The target is a MarR family transcriptional regulator from Fulvivirga, possibly a single domain of it: MNIFDPLDQNIKKDVKIVAALERISHAFKVLQLREGKDRQLSPIQIQIMFFIQFHAAELCTVSHLAREFDLTKATVSDAVRVLLQKGLVEKTMDSTDSRSYYIKPTVEGQREINNMKDFGMPVLKSLKGLSTDEKNNLLNALFEIIRHLNKAGVISVQRICHNCAFYEKKEGQHFCNLLKSGLADADIRMDCPEFVAGN

Our starting binder is a nanobody of 120 residues: QVQLQESGGGLVQAGGSLRLSCAASGSTFGLYVFDWDRQAPGKQRELVATILVNGRTAYADSVKGRFTISRDNAKNTVYLQMNSLKPEDTAVYYCNAKRGFYFFLLLSYWGQGTQVTVSS

Co-folded model of the target and the binder:
């Protein structure tokens, strides 16, 4: 008997939650494909452009992007080649390793990202009807699901405070041992630059 | 959310210099990409300079070599040093803070703008 036995009320709820998550994942795919079609960019090309704009140069290599998106280096390299040919990204040589390069956006690439600023807004707007408590509970539940998927090897990279070696919960409060301070829910980082895997 | 306040605009003679400041509120200043945009009368707003989270910069061709964007994370402030100013640089200058969430969401916050007027 699996956990999806329809006679168990908790199992029925769990199945509905999984189905809902799958439908939300589909909505993200639809929004990415729609945005990319208008700009002749694939979803992975859009994802790379967003990533390199907001992450440290050391993370902006083909090898790391392959890990970040759970794709082959060949797939990422092909996507980067197209972005280079379109003048949306450029190579930056040699910060500390003379044989490696980082990928960074050009001014035109920045303009393209700025023009995509609204494609995720339908999802953000869908949250407006939720109370603060509903949002907090949902956020915490989603973080736990992501943690389990990462431990199971389904997601290769995550940098959420709850999964960081510096994180601890003190007397019901989130605490960061690197910052030596408590963290309100709004201070929890989904993509912390100082993340160290632990816990 | 982020609140932005620009300052340092004013009237200057051609060939002069000005330094614009953009003071940002918020504990996550270091996670934002900052742009300076400008809008001249009768023209569309244009990206002038950008500074990424990692400190790398990019400039529009019209200002390259004359303008320098910088950031001071300790003071939560972004600067635009404008040298060798020309009448064509006359515009309202806006600070823009941008934060992306992984792959689909871009949050963007704008200041009120500061006027720069370059007389010939």
């Amino acid at each position: 008997m699996n956990i999806f036995d329809p006679l168990d009320q908790n199992i029925k709820k769990d199945v509905k939650i999984v189905a809902a998550l799958e439908r939300i994942s589909h909505a993200f795919k639809v929004l990415q494909l729609r945005e990319g079609k208008d700009r002749q960019l694939s979803p992975i090309q859009i994802q790379i452009m967003f990533f390199i704009q907001f992450h440290a140069a050391e993370l902006c290599t083909v090898s790391h992007l392959a890990r970040e998106f759970d794709l082959t280096k060949a797939t990422v390299s092909d996507a980067v080649r197209v972005l280079l040919q379109k003048g949306l990204v450029e190579k930056t040589m040699d910060s500390t390793d003379s044989r490696s390069y980082y990928i960074k956006p050009t001014v035109e690439g920045q303009r393209e990202i700025n023009n995509m600023k609204d494609f995720g807004m339908p999802v953000l707007k869908s949250l407006k009807g939720l109370s603060t408590d509903e949002k907090n509970n949902l956020l915490n539940a989603l973080f736990e699901i992501i943690r389990h998927l990462n431990k199971a090897g389904v997601i290769s990279v995550q940098r959420i405070c709850h999964n960081c070696a510096f994180y601890e919960k003190k007397e019901g409060q989130h605490f960061c041992n690197l910052l030596k301070s408590g963290l309100a829910d709004a201070d929890i980082r989904m993509d912390c630059p100082e993340f160290v895997a632990g816990n | 959310q982020v609140q932005l306040q620009e300052s340092g605009g004013g009237l200057v003679q051609a060939g002069g210099s000005l330094r614009l400041s953009c003071a940002a509120s918020g504990s996550t200043f270091g996670l934002y990409v900052f742009d300076w945009d400008r809008q001249a009368p009768g023209k569309q707003r244009e990206l002038v300079a950008t500074i990424l989270v990692n400190g790398r910069t990019a400039y529009a061709d019209s200002v390259k070599g004359r303008f320098t964007i910088s950031r001071d994370n300790a003071k939560n402030t972004v600067y635009l040093q404008m040298n060798s100013l020309k009448p064509e640089d006359t515009a309202v200058y806006y600070c823009n803070a941008k934060r992306g969430f992984y792959f689909f969401l871009l949050l963007s916050y704008w200041g009120q703008g500061t006027q720069v007027t370059v007389s010939s």

Numbering runs sequentially along each chain, without an antibody scheme. The site is largely helical. The binder's CDR3 lays a hydrophobic stretch, F103 to L106, against target residues including F28, Q47, F54 and F119, while its K98 hydrogen-bonds to the target's Q110 and N114. From CDR1, V33 meets the target's Q53 and F54, and from CDR2, L52 meets the target's P105.

Every structure and binding effect here comes from computation, not measurement. Each step makes one substitution in the parent, the best design so far.

We begin in CDR2 with V53P, and predicted affinity is far lower. The valine has no lasting contact with the target, yet with proline the binder cannot be placed reliably. Contacts don't explain this. Proline restricts the backbone and removes an amide hydrogen, so it may distort the loop. We keep valine.

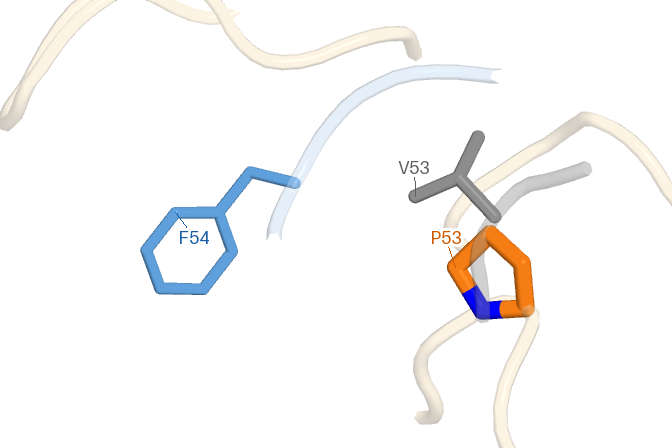
V53P near the target's F54, with the old side chain in gray, the new one in orange and target residues in blue. Dashes in these pictures mark polar contacts in a single prediction; the text goes by what most predictions agree on, which may be fewer bonds.

K98S, in CDR3, is expected to reduce affinity sharply. Lysine reaches the target's Q110 and N114 and donates hydrogen bonds to them, whereas the serine variant has no dependable binding geometry. Serine is probably too short to span that gap, and lysine stays.

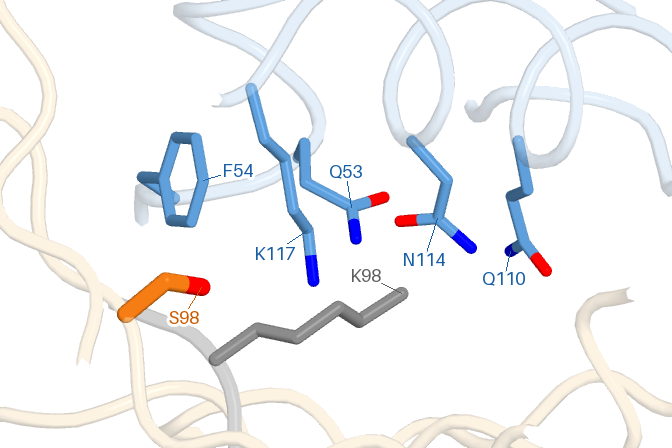
K98S, shown with the target's Q53, F54, Q110, N114 and K117.

With F104Y, also in CDR3, predicted affinity is about the same. Phenylalanine rests against the target's F28 and F119; tyrosine keeps F119 and trades F28 for Q32. The site seems to accept either ring, with no evident reward for the hydroxyl. The parent is unchanged.

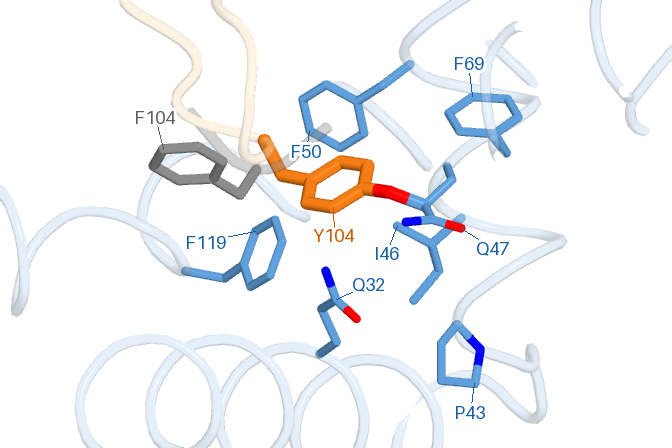
F104Y among target residues including Q32, Q47, F50 and F119.

In CDR1, G30R gives a predicted gain. Glycine has no consistent contact, while arginine just grazes the target's E194. Elsewhere, the binder's T50 picks up a hydrogen bond to the target's Q110. A positive charge near a glutamate may help, though so light a touch is only a partial explanation. This design becomes the parent.

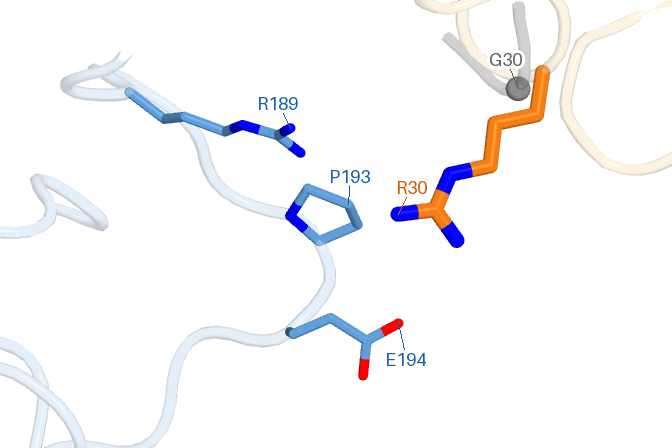
G30R beside the target's R189, P193 and E194.

Back in CDR3, Y102D leaves predicted affinity essentially where it is. Tyrosine lies against the target's D191, whereas aspartate only brushes the target's F50. Meanwhile the binder's R56 and F103 gain contacts with the target's A57 and F51, respectively, which may offset the missing ring. We retain tyrosine.

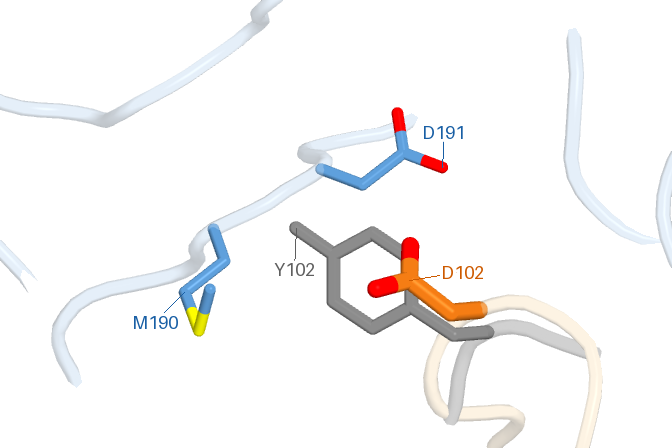
Y102D with the target's M190 and D191.

D35S, in CDR1, is predicted to bind worse. Aspartate hydrogen-bonds to the target's N114, and serine holds no steady contact. The binder's K98 also loses its bond to N114, and its R56 ends up near the like-charged target K104. One reading is that D35 supports a polar network that positions K98. Aspartate stays.

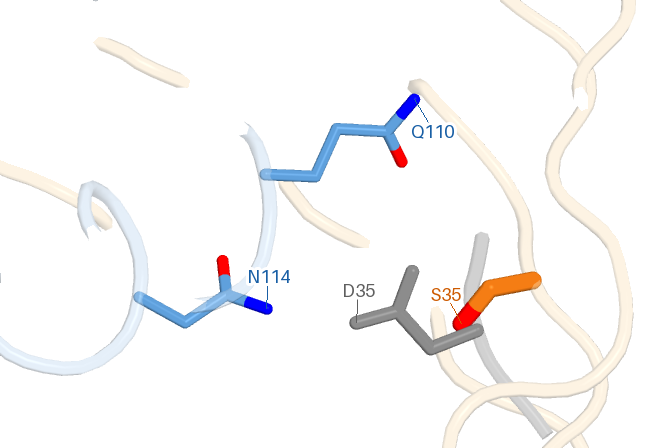
D35S next to the target's Q110 and N114.

When we make L52F in CDR2, predicted affinity decreases. The ring keeps leucine's contact with the target's P105 and adds Q53. However, the binder's D35 loses its hydrogen bond to target N114, K98 stops packing against that same residue, and the binder's L105 leaves target L124. The extra bulk may shift the binder enough to cost more than it gains, so we keep leucine.

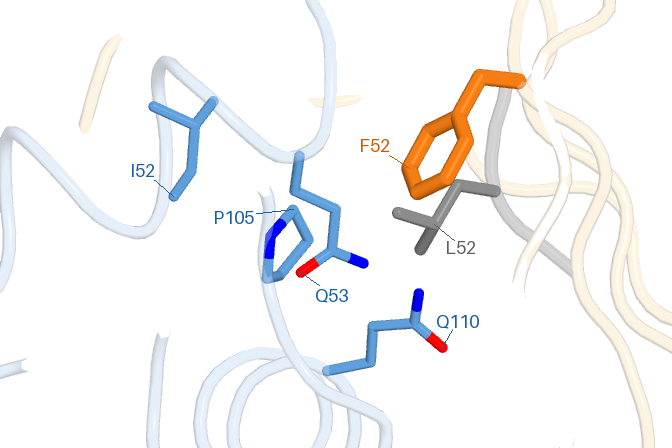
L52F with the target's I52, Q53, P105 and Q110.

L106F, in CDR3, brings a large predicted loss. In the parent, leucine nestles among the target's F50, F54 and K117; with phenylalanine, no trustworthy arrangement of the complex emerges. Both side chains are hydrophobic, which suggests that size and shape matter here. The parent stands.

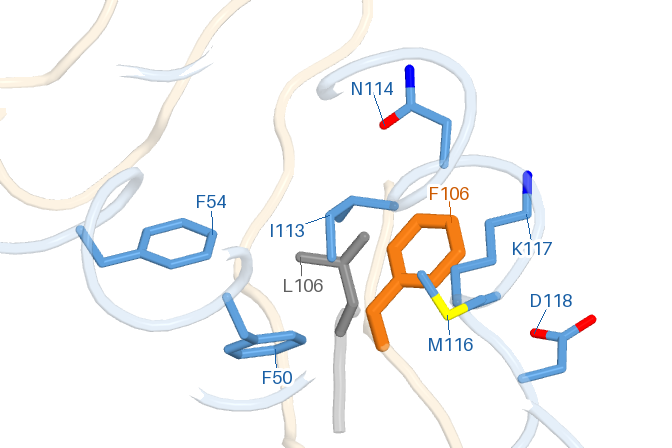
L106F laid onto the parent's pose, amid target residues including F50, F54, I113 and K117.

S108D, further along CDR3, is expected to enhance affinity. Serine scarcely reaches the target's K117, but aspartate forms a salt bridge with it. Turning a marginal contact into a charge pair is the likely benefit. We carry D108 forward alongside R30.

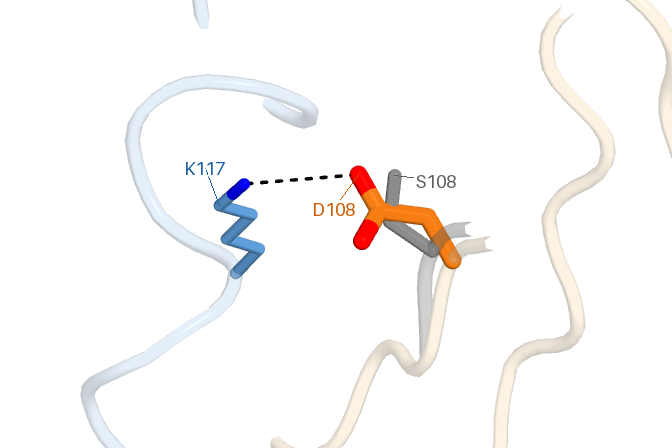
S108D and the target's K117.

Now V53P is tried on this parent, and it is predicted to bind much worse. Here valine does contact the target, at F54 and P193, while proline only skims Q53 and F54. Lost packing may contribute, but proline also fares badly in the starting design, where valine has no such contacts, so a backbone effect fits both steps better. Valine remains.

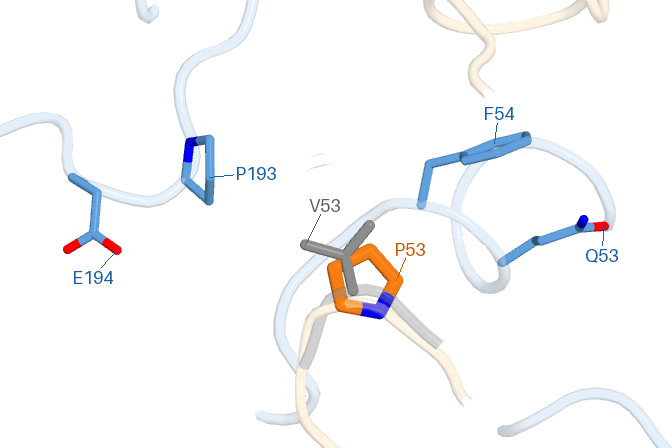
V53P with the target's Q53, F54, P193 and E194.

With F103T, in CDR3, predicted affinity increases. Phenylalanine leans on the target's Q32 and Q47. The smaller threonine hydrogen-bonds to Q47 and fits against it and the target's F50, F51 and F69. The binder's F104 also gains contacts with target L31 and Q32, and its K98 gains a hydrogen bond to target Q53. Threonine offers a hydroxyl to the amide and a methyl to the rings, and may let the loop sit closer. T103 joins the parent.

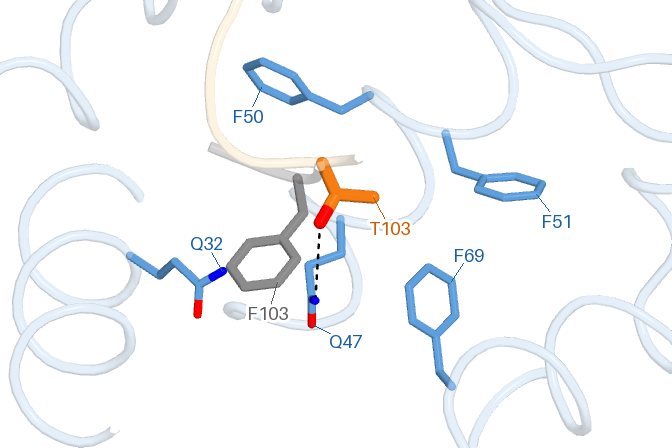
F103T among the target's Q32, Q47, F50, F51 and F69.

K98R makes predicted affinity much lower. In this parent, the CDR3 lysine hydrogen-bonds to the target's Q53, Q110 and N114. Arginine keeps only the bond to Q53, and the binder's V33 loses its contact with that residue. Positive charge alone is apparently not enough, and the broad guanidinium group may not fit where lysine's compact tip does. We keep lysine.

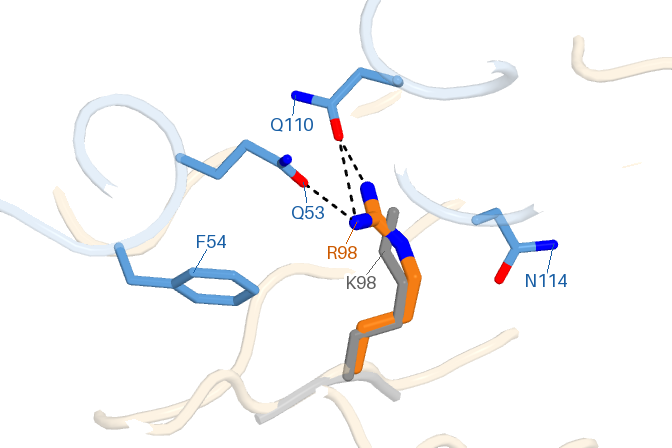
K98R with the target's Q53, F54, Q110 and N114.

For L106K, in CDR3, the predicted loss is large. Leucine's contacts with the target's F50, F54 and K117 give way to a complex that cannot be modelled with confidence. Lysine would put a charge in hydrophobic surroundings, close to another lysine, which is plausibly costly. Leucine is retained.

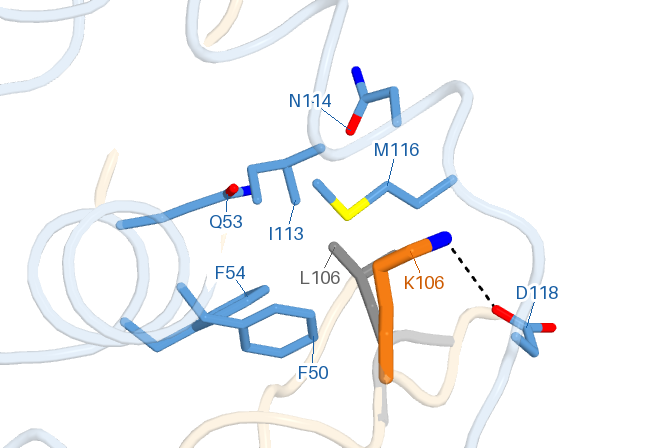
L106K among target residues including F50, F54, I113 and N114.

The K98N variant is predicted to bind far worse. In place of lysine's hydrogen bonds to the target's Q53, Q110 and N114, we get no reliable placement of the binder. Asparagine can donate hydrogen bonds, but it is short and neutral. Together with serine and arginine, it suggests that this position needs both lysine's reach and its small charged tip. The parent is unchanged.

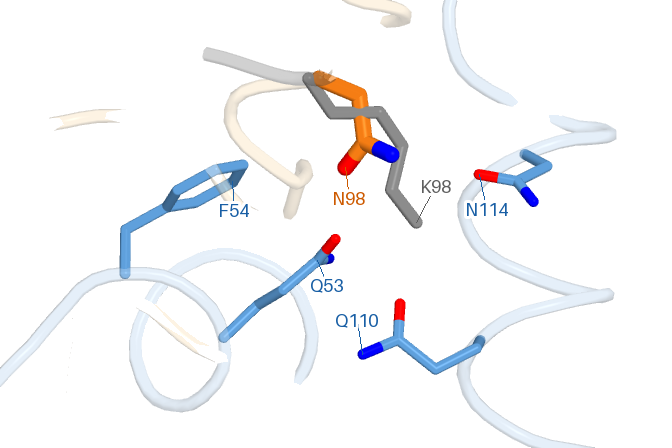
K98N laid onto the parent's pose, with the target's Q53, F54, Q110 and N114.

R99E reverses a charge in CDR3, and predicted affinity is higher. Arginine makes only glancing contact with the target's F54, whereas glutamate forms a salt bridge with the target's R189. In CDR1, R30 gains contacts with target L178 and L179, and the binder's L31 also reaches L179. The new charge pair may draw this looped part of the target closer. We adopt E99.

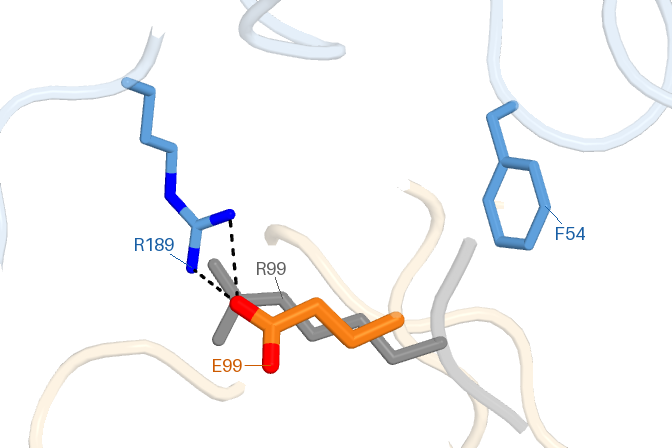
R99E with the target's F54 and R189.

The best design overall carries G30R, R99E, F103T and S108D. Its interface is modelled with confidence, and it is predicted to bind far better than the start. Its sequence is: QVQLQESGGGLVQAGGSLRLSCAASGSTFRLYVFDWDRQAPGKQRELVATILVNGRTAYADSVKGRFTISRDNAKNTVYLQMNSLKPEDTAVYYCNAKEGFYTFLLLDYWGQGTQVTVSS

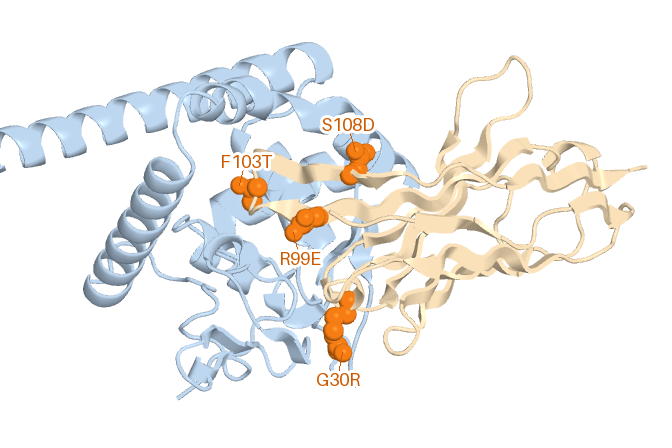
The whole final complex, with the target in pale blue, the binder in pale orange and the side chains that differ from the start as orange spheres.

So what does this target want from a binder? On its helices, the predictions favor a closely fitted CDR3. That means lysine at 98, which in the final model lies against target F54 and hydrogen-bonds to N114, and leucine at 106, against target F54 and K117. Small, polar threonine suits binder position 103, beside target Q47, while 104 takes either phenylalanine or tyrosine against target F119. Binder position 102 appears more forgiving. Outside CDR3, the predictions favor keeping the binder's D35, L52 and V53.

Around that core, they favor complementary charges: the binder's R30, E99 and D108 pair with the target's E194, R189 and K117, respectively. They argue against proline at binder position 53, serine at 35, a bulkier ring at 52 or 106, a positive charge at 106, and every replacement tried for K98, even arginine.